The target was arabinose-5-phosphate isomerase from Candidatus Planktophila dulcis.

Target sequence: MSNNQTVESRALPLSNVPVIQLDASLKKALDKMTEHRLGIALIVGSDNKLVGVLTDGDLRRLLLGHQSPLPELLITPAINFGTRTPSVILASASVTEAATVMAQKEIWDLPVVDGSGKLIGLVHRHNLN

Starting minibinder sequence: MNARAAYVEMTFEVLGKLVRRILRRGRDDRRDREERRRIKRVAFRYAREFLRENGVDEEETERYLRRMRQAFRQQ

In silico complex, binder last:
């Protein structure tokens, strides 16, 4: 079976993914992740380019580290607890390439960007065959 | 419910949701069990500090903490 589908054709559209602005609080990120039932929030700048991500793993590390009182954490920008160097995949890449990256890195969610770094969507591992 | 009480309840609910989200991802091996215990310990510390700073008395604090313990036990 030949499958030359692009990542863009299989990605979740942004309306179904937790997308937050660079200055959004940790609480906002948590609310969005819960609303969409995903373990990742995608953080964009005003130009809609991907700046970073916040994952369930980041939340675990946050809770276990020496941190400010909880209310202060909840109003702090989510990007402060995430990563600015997330793994990504181009929208034009093949589904096979995305599956390989996700398997090699052992990740469930892979942000999809275009050539300029603009956020297009999210590949969730369940959406790949 | 007045504004302060609503704020306390909402914040406590957010803490509970955060912790349950993190605990759901754990695996059942020795290292993960130790980490889960540490997560719970930190969560209870955060809850006590938050409740104290917002004027919640000890009796009400213990009711909040019992709710949290029960929620964790259902995992």
């Amino acid at each position: 079976m030949s499958n030359n589908q692009t990542v863009e054709s299989r990605a979740l559209p942004l309306s179904n993914v937790p997308v937050i602005q660079l200055d959004a609080s940790l609480k906002k990120a948590l609310d969005k992740m819960t609303e969409h039932r995903l373990g990742i929030a995608l953080i964009v700048g005003s130009d809609n380019k991907l700046v970073g991500v916040l994952t369930d793993g980041d939340l675990r590390r946050l809770l276990l580290g020496h941190q400010s009182p909880l209310p202060e954490l909840l109003i702090t920008p989510a990007i402060n607890f995430g990563t600015r160097t997330p793994s990504v995949i181009l929208a034009s890449a093949s589904v096979t390439e995305a599956a390989t990256v996700m398997a090699q890195k052992e990740i469930w969610d892979l942000p999809v960007v275009d050539g300029s770094g603009k956020l297009i969507g999210l590949v969730h591992r369940h959406n790949l065959n | 419910m007045n504004a302060r009480a609503a704020y306390v309840e909402m914040t406590f609910e957010v803490l509970g949701k955060l912790v349950r989200r993190i605990l759901r991802r754990g695996r059942d091996d020795r290292r993960d069990r130790e980490e889960r215990r540490r997560i719970k310990r930190v969560a209870f510390r955060y809850a006590r500090e938050f409740l104290r700073e917002n004027g919640v008395d000890e009796e009400e604090t213990e009711r909040y903490l019992r709710r949290m313990r029960q929620a964790f036990r259902q995992q």

All structures and binding effects described here were predicted by computer, and none was measured at the bench.

## R21I and R38E

Together, the binder swaps R21I and R38E were predicted to stabilize the complex greatly. R21, on helix 1, had formed a salt bridge with target D56 and hydrogen bonds to the backbone of target M33 and L38. Isoleucine gave these up but still packed against M33 and D56, and added target L30 and L59. A branched hydrocarbon plausibly suited this largely nonpolar patch better than a charged side chain.

On helix 2, E38 only grazed target L64, where R38 had packed. Elsewhere, binder V14 reached target K27, and binder K17 gained a salt bridge with target D31 and contact with T34. Neither swap was tested alone, so the credit was shared. This variant became the reference.

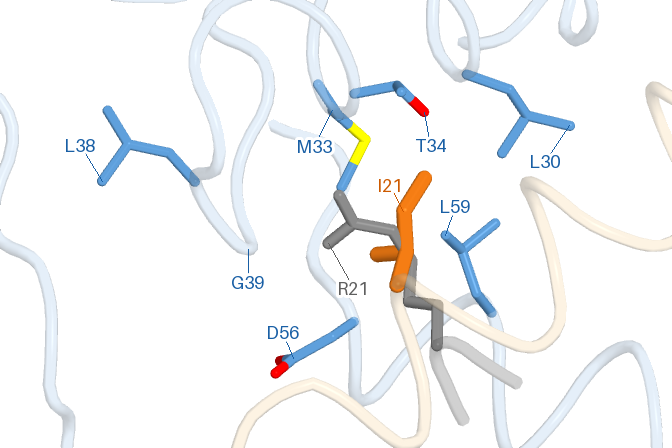
R21I is shown with the old side chain in gray, the new one in orange and target residues, including L30, M33, D56 and L59, in blue. Here and below, any dashes link polar atoms that lie close in one sampled model; only those that persist from model to model count as bonds in the text.

## L15V and L18V

Shortening two helix 1 leucines with L15V and L18V was expected to hurt badly. Binder L15 had rested on target L70, which V15 hardly reached. Binder L18 had spanned target L30 and L59, while V18 kept only L30. Binder M10 and V14 also left target K27, and binder T11 left L70, although binder R24 found target R37. Valine is shorter than leucine and less comfortable in a helix, and either property could have loosened the fit. The pair was dropped.

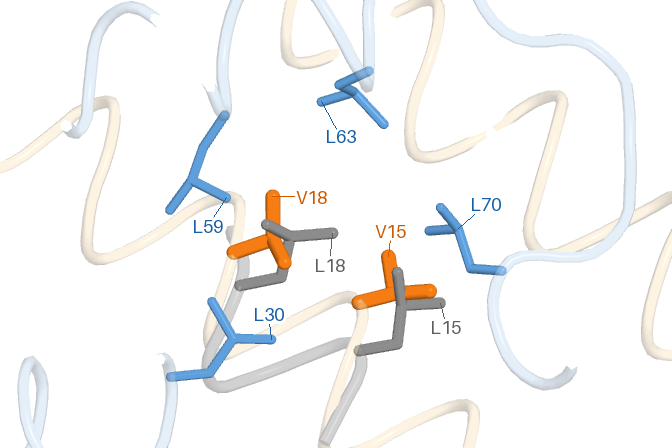
L18V and L15V are shown with target L30, L59, L63 and L70.

## L18Y and I22W

The aromatic swaps L18Y and I22W were predicted to be very harmful. In the reference, binder L18 lay against target L30 and L59, and binder I22 against target L59, R60 and L63. The variant could not be placed reliably on the target, so its contacts were unknown. Large, rigid rings may not have fitted where two aliphatic side chains converged on L59, though the blame could not be divided between them. The reference stood.

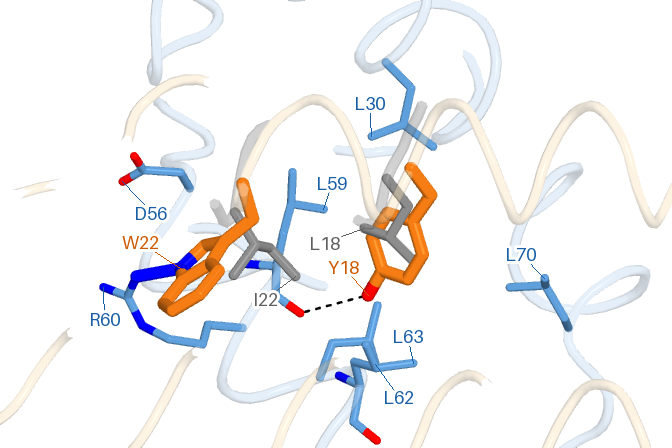
L18Y and I22W appear beside target L30, L59, R60 and L63.

## I22V and E35L

Combining I22V with E35L was predicted to be harmless, with no clear gain. Binder V22 held on to target L59 and R60, but lost L63 and the backbone hydrogen bond to R60. On helix 2, L35 replaced the salt bridge from binder E35 to R60 with packing against the same arginine, whose stem offers a nonpolar surface. Either both swaps were mild or their effects offset each other. Neither was carried forward.

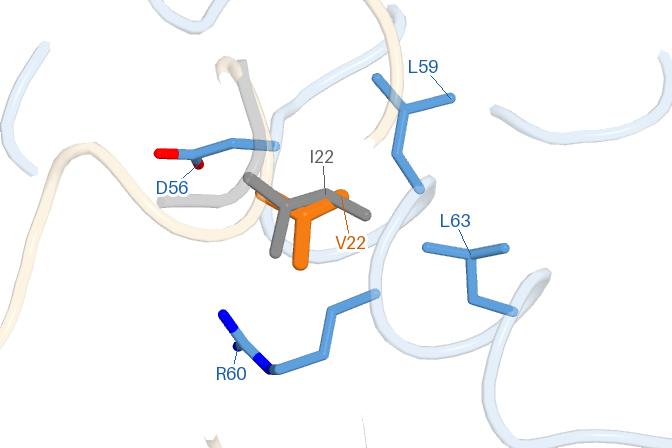
I22V is shown among target D56, L59, R60 and L63.

## K17P and I21F

A variant carrying K17P and I21F was predicted to destabilize the complex severely. Binder K17 had paired with target D31 and leaned on T34, while binder I21 had nestled among target L30, M33, D56 and L59. No dependable binding arrangement emerged for the variant. Proline lacks the backbone hydrogen that a helix needs and could have distorted helix 1, while phenylalanine could have crowded the site at position 21. Either might have been enough, and both were discarded.

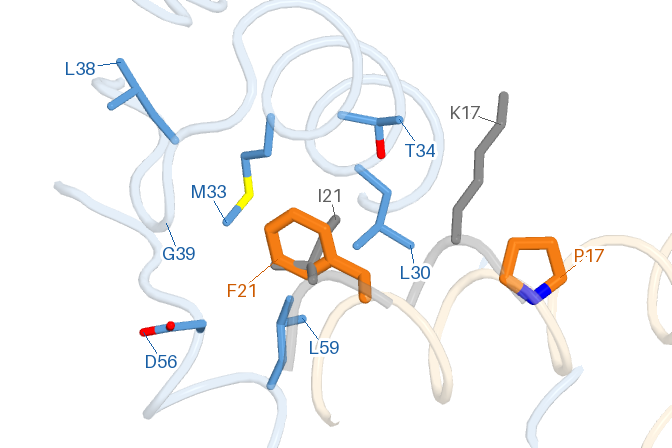
I21F and K17P are drawn with target L30, M33, T34, D56 and L59.

## E35I and I39L

On helix 2, E35I and I39L were expected to hurt considerably. Binder I35 lost the salt bridge to target R60 and made only marginal contact with it. Binder L39 packed on target R60 and L64, as I39 had. Binder Y46 gained target H66, but helix 1 lost the contacts of V14 with target K27 and K17 with target T34, along with the backbone hydrogen bond from I22 to R60.

The salt bridge had also disappeared in the E35L variant without a net penalty, so its loss alone was a poor explanation. The altered side-chain shapes may instead have shifted how the binder sat. The reference was retained.

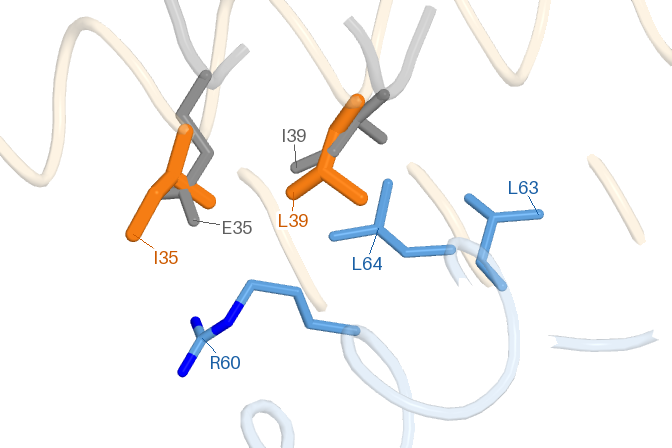
I39L and E35I are shown next to target R60, L63 and L64.

## I22Q

On its own, I22Q was predicted to be strongly harmful. Glutamine touched target D56 and R60 but abandoned L59 and L63, the leucines that binder I22 had covered. Binder M10 and V14 lost target K27 and binder R24 lost target L38, while binder R25 picked up target D56. A polar amide was probably a poor partner for the leucine surface, particularly as the valine variant had kept L59 and been tolerated. I22 stayed.

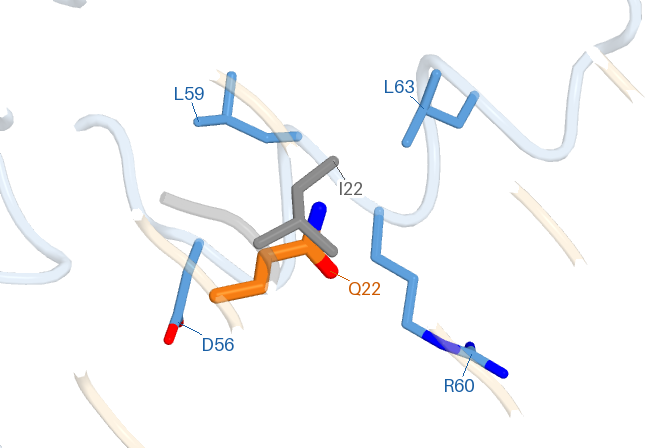
I22Q appears with target D56, L59, R60 and L63.

## V14S

The helix 1 swap V14S was predicted to be helpful. Binder V14 had packed against target K27 and L74, whereas serine touched only L74. The contacts did not explain the gain. One possibility was that a small, polar side chain sat more easily beside the charged K27. The variant became the new reference, carrying V14S along with R21I and R38E.

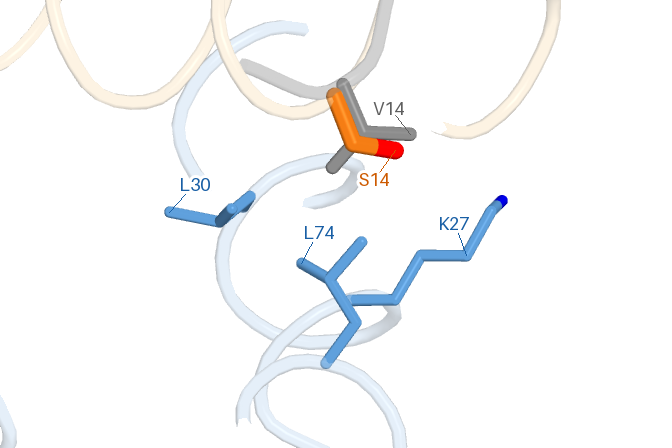
V14S is shown near target K27, L30 and L74.

## L15M

L15M was expected neither to help nor to hurt. Binder M15 packed against target L70 just as leucine had. Methionine is similarly nonpolar and has ample reach, which suggested that this contact did not depend on leucine's exact shape. The reference kept L15.

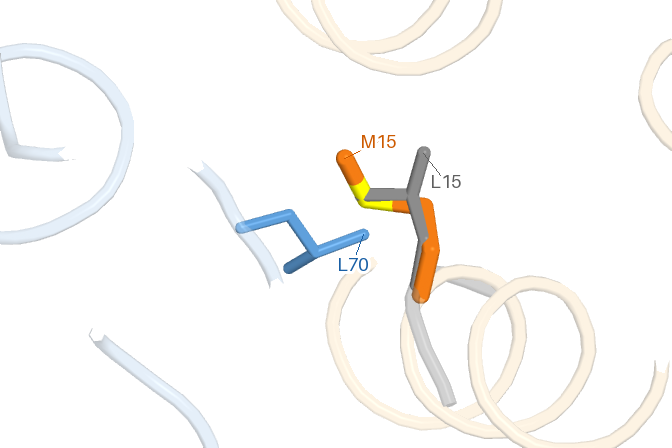
L15M is drawn beside target L70.

## Y46F

Removing a hydroxyl from helix 2 with Y46F was predicted to be harmless. Binder Y46 had packed on target L63 and L70 and hydrogen-bonded to the backbone of target S68 and L70. Phenylalanine retained only the L63 contact, while binder R25 gained a salt bridge with target D109. The hydrogen bonds seemed dispensable, perhaps because they did little more than replace bonds to water, or because the new salt bridge compensated. The swap was not adopted.

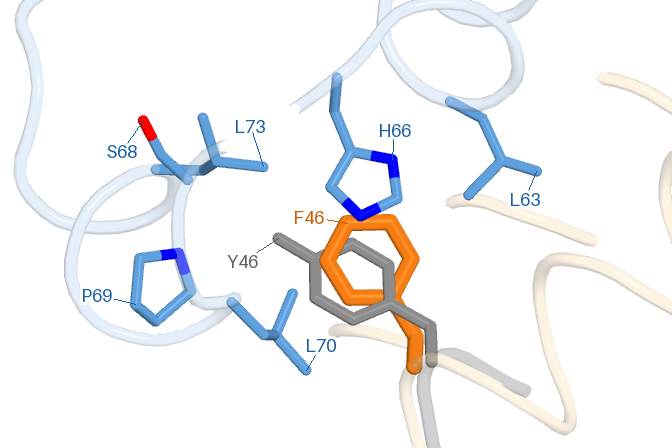
Y46F is shown with target L63, S68 and L70.

## R24L

R24L, at the end of helix 1, was predicted to leave the stability of the complex about unchanged. Binder R24 had packed against L38 in a target loop, and leucine merely brushed R37, L38 and G39 there. Binder I39 gained target L63, and binder Y46 gained a hydrogen bond to the backbone of target H66. Neither the charge nor the loop contact at position 24 appeared essential. The reference remained in place.

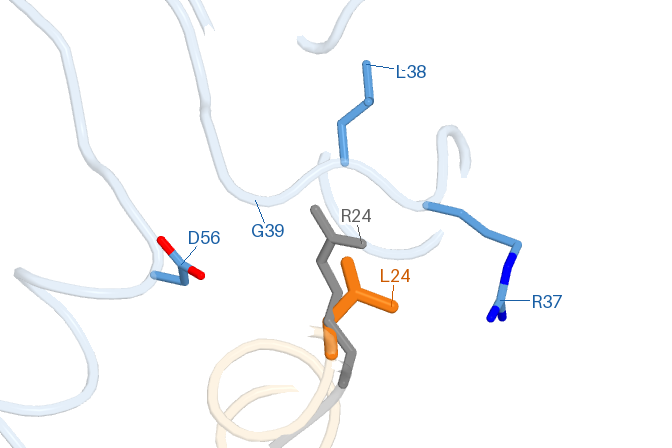
R24L appears alongside target R37, L38 and G39.

## E38P

Putting a proline into helix 2 with E38P was predicted to be harmless. Both the old and new side chains only skimmed target L64. Binder Y46 added a hydrogen bond to the backbone of target H66, and binder R24 lost target L38. Tolerance of such a different residue suggested that the glutamate contributed little directly, although proline would still be a risk to a real helix. E38 was kept.

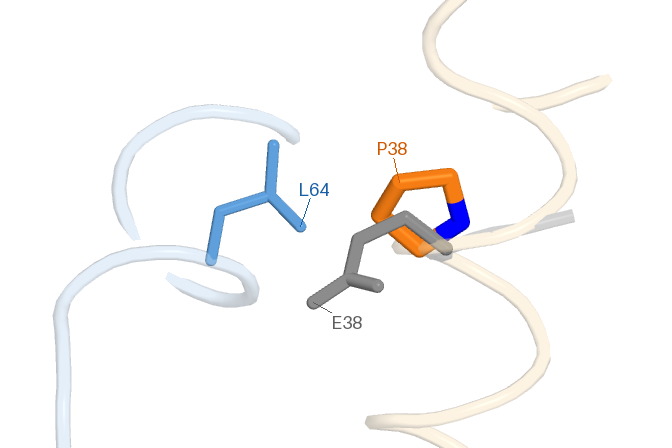
E38P is shown next to target L64.

## V42L

No appreciable effect on binding was predicted for V42L. Binder L42, on helix 2, packed against target L63 and L64 as valine had, and neighboring binder I39 gained L63. There appeared to be room for the extra carbon but no benefit from it, perhaps because valine already covered these leucines adequately. The swap was left out.

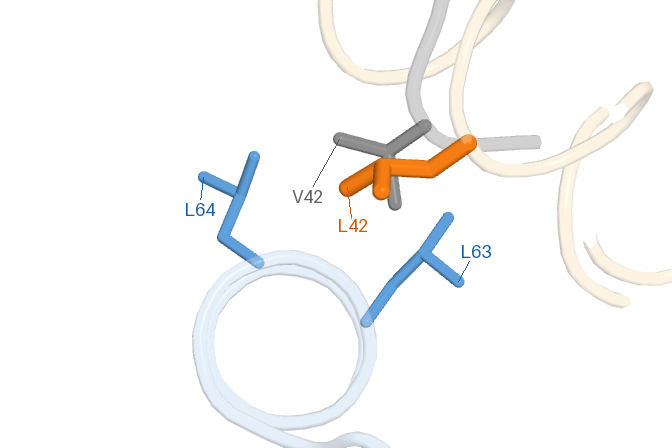
V42L is drawn with target L63 and L64.

## L15V and V19W

Pairing L15V with V19W was expected to hurt. Binder V15 still packed on target L70 this time, and W19 reached target L63 and L70, where V19 had scarcely touched L63. Binder S14 gained target K27 and binder I39 gained L63. However, binder T11 lost L70, and the salt bridge between binder E35 and target R60 broke.

The tryptophan may have made its contacts at the expense of the surrounding fit. L15V had now appeared in two unfavorable variants, so it was also suspect, but it was never isolated. The reference did not change.

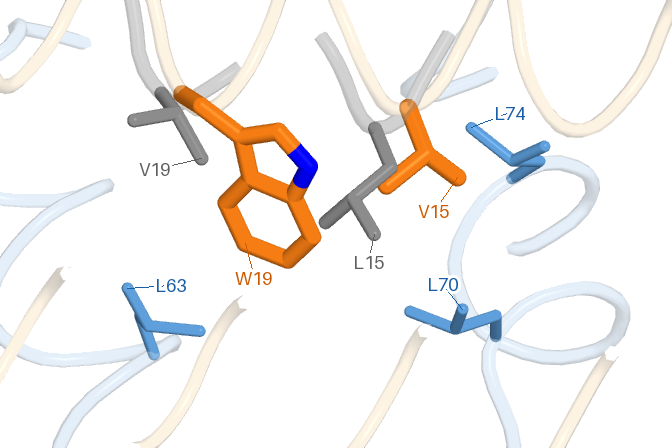
L15V and V19W are shown with target L63, L70 and L74.

## I22F

The single swap I22F was predicted to destabilize the complex greatly. Phenylalanine kept only target R60, losing the packing that binder I22 had made with target L59 and L63. Binder L18 and I39 picked up L63, but binder I21 lost target D56 and binder R24 lost target L38. Taken with the valine, glutamine and tryptophan variants, this suggested that position 22 needed a compact shape as well as nonpolar chemistry. Isoleucine was retained.

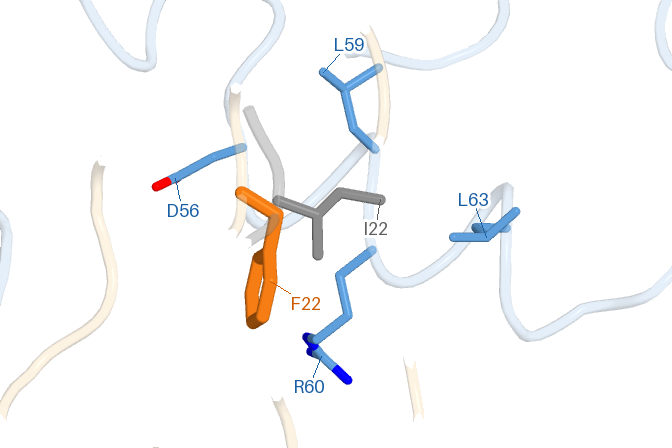
I22F appears among target D56, L59, R60 and L63.

## Y7S

Y7S, early in helix 1, was predicted to be harmless. Binder Y7 had rested on target P71, while serine made no lasting contact with the target. Binder R25 gained a salt bridge with target D109. Aromatic rings often pack well on proline, but this one seemed expendable, possibly because binder F50 also covered P71. The reference kept its tyrosine.

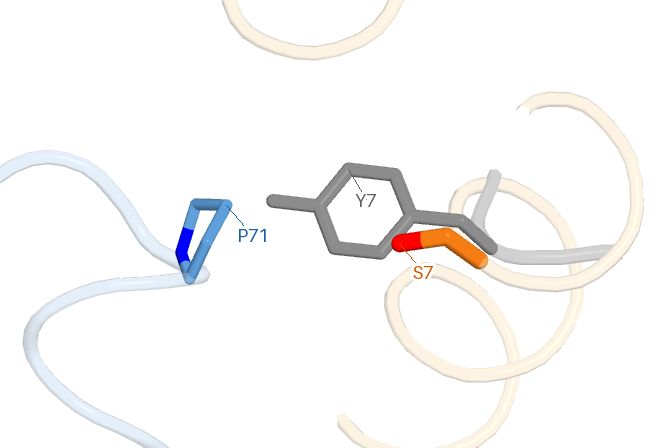
Y7S is shown beside target P71.

## E53Y

For E53Y on helix 2, the prediction was essentially neutral. Neither the binder's glutamate nor the tyrosine held a persistent contact with the target, so trading a charge for a ring had little to act on. The swap was not taken up.

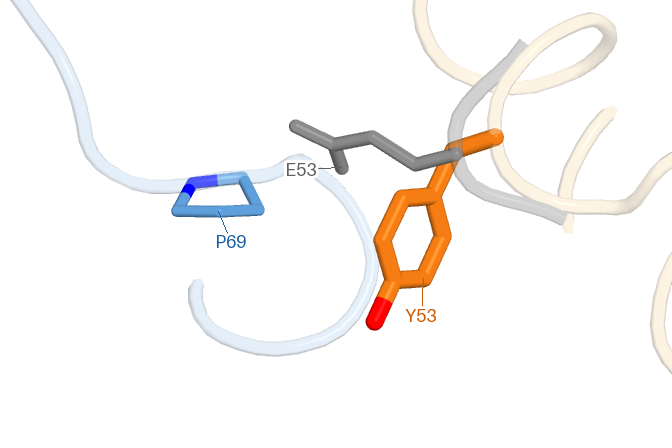
E53Y is drawn with target P69.

## The final design and what the target favored

The best design overall carried V14S, R21I and R38E. It was predicted to form a much more stable complex than the starting design, and its interface was modelled with confidence.

Final sequence: MNARAAYVEMTFESLGKLVRIILRRGRDDRRDREERREIKRVAFRYAREFLRENGVDEEETERYLRRMRQAFRQQ

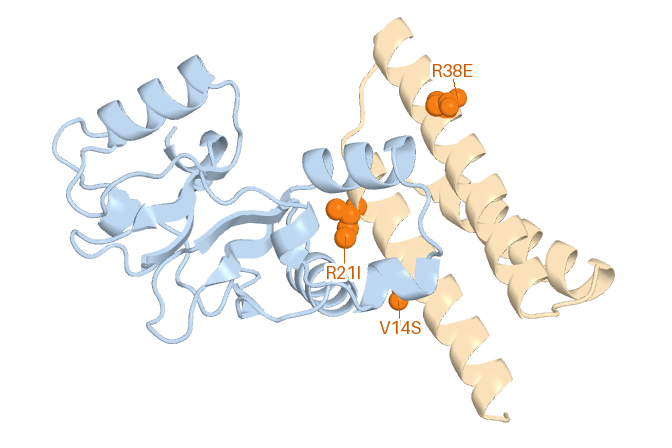
The whole final complex is shown with the target in pale blue, the binder in pale orange and the side chains that differ from the start as orange spheres.

The predictions favored an aliphatic core on binder helix 1, with L18, I21 and I22 covering target L30, M33, L59, L63 and the stem of R60. Position 22 gave the clearest evidence for a compact, branched, nonpolar side chain: glutamine and phenylalanine each carried a large predicted penalty, while valine was tolerated alongside E35L. Support for leucine at 18 and isoleucine at 21 came only from paired swaps. Leucine or methionine at 15 suited target L70, and serine was preferred to valine at 14, near target K27 and L74.

On binder helix 2, the predictions accepted valine or leucine at 42 against target L63 and L64, and tyrosine or phenylalanine at 46 against L63. They favored leaving I39 and E35 together beside target R60. Salt bridges from binder K17 to target D31 and from E35 to R60 were present, but neither was shown to be essential. Binder positions 7, 24, 38 and 53 tolerated very different side chains.

The changes to avoid were polar or aromatic residues at 22 and, on the evidence of paired swaps, aromatics at 18, 19 or 21, valines at 15 and 18, and proline at 17. Overall, the predictions favored a close aliphatic fit to the target's leucines over added bulk.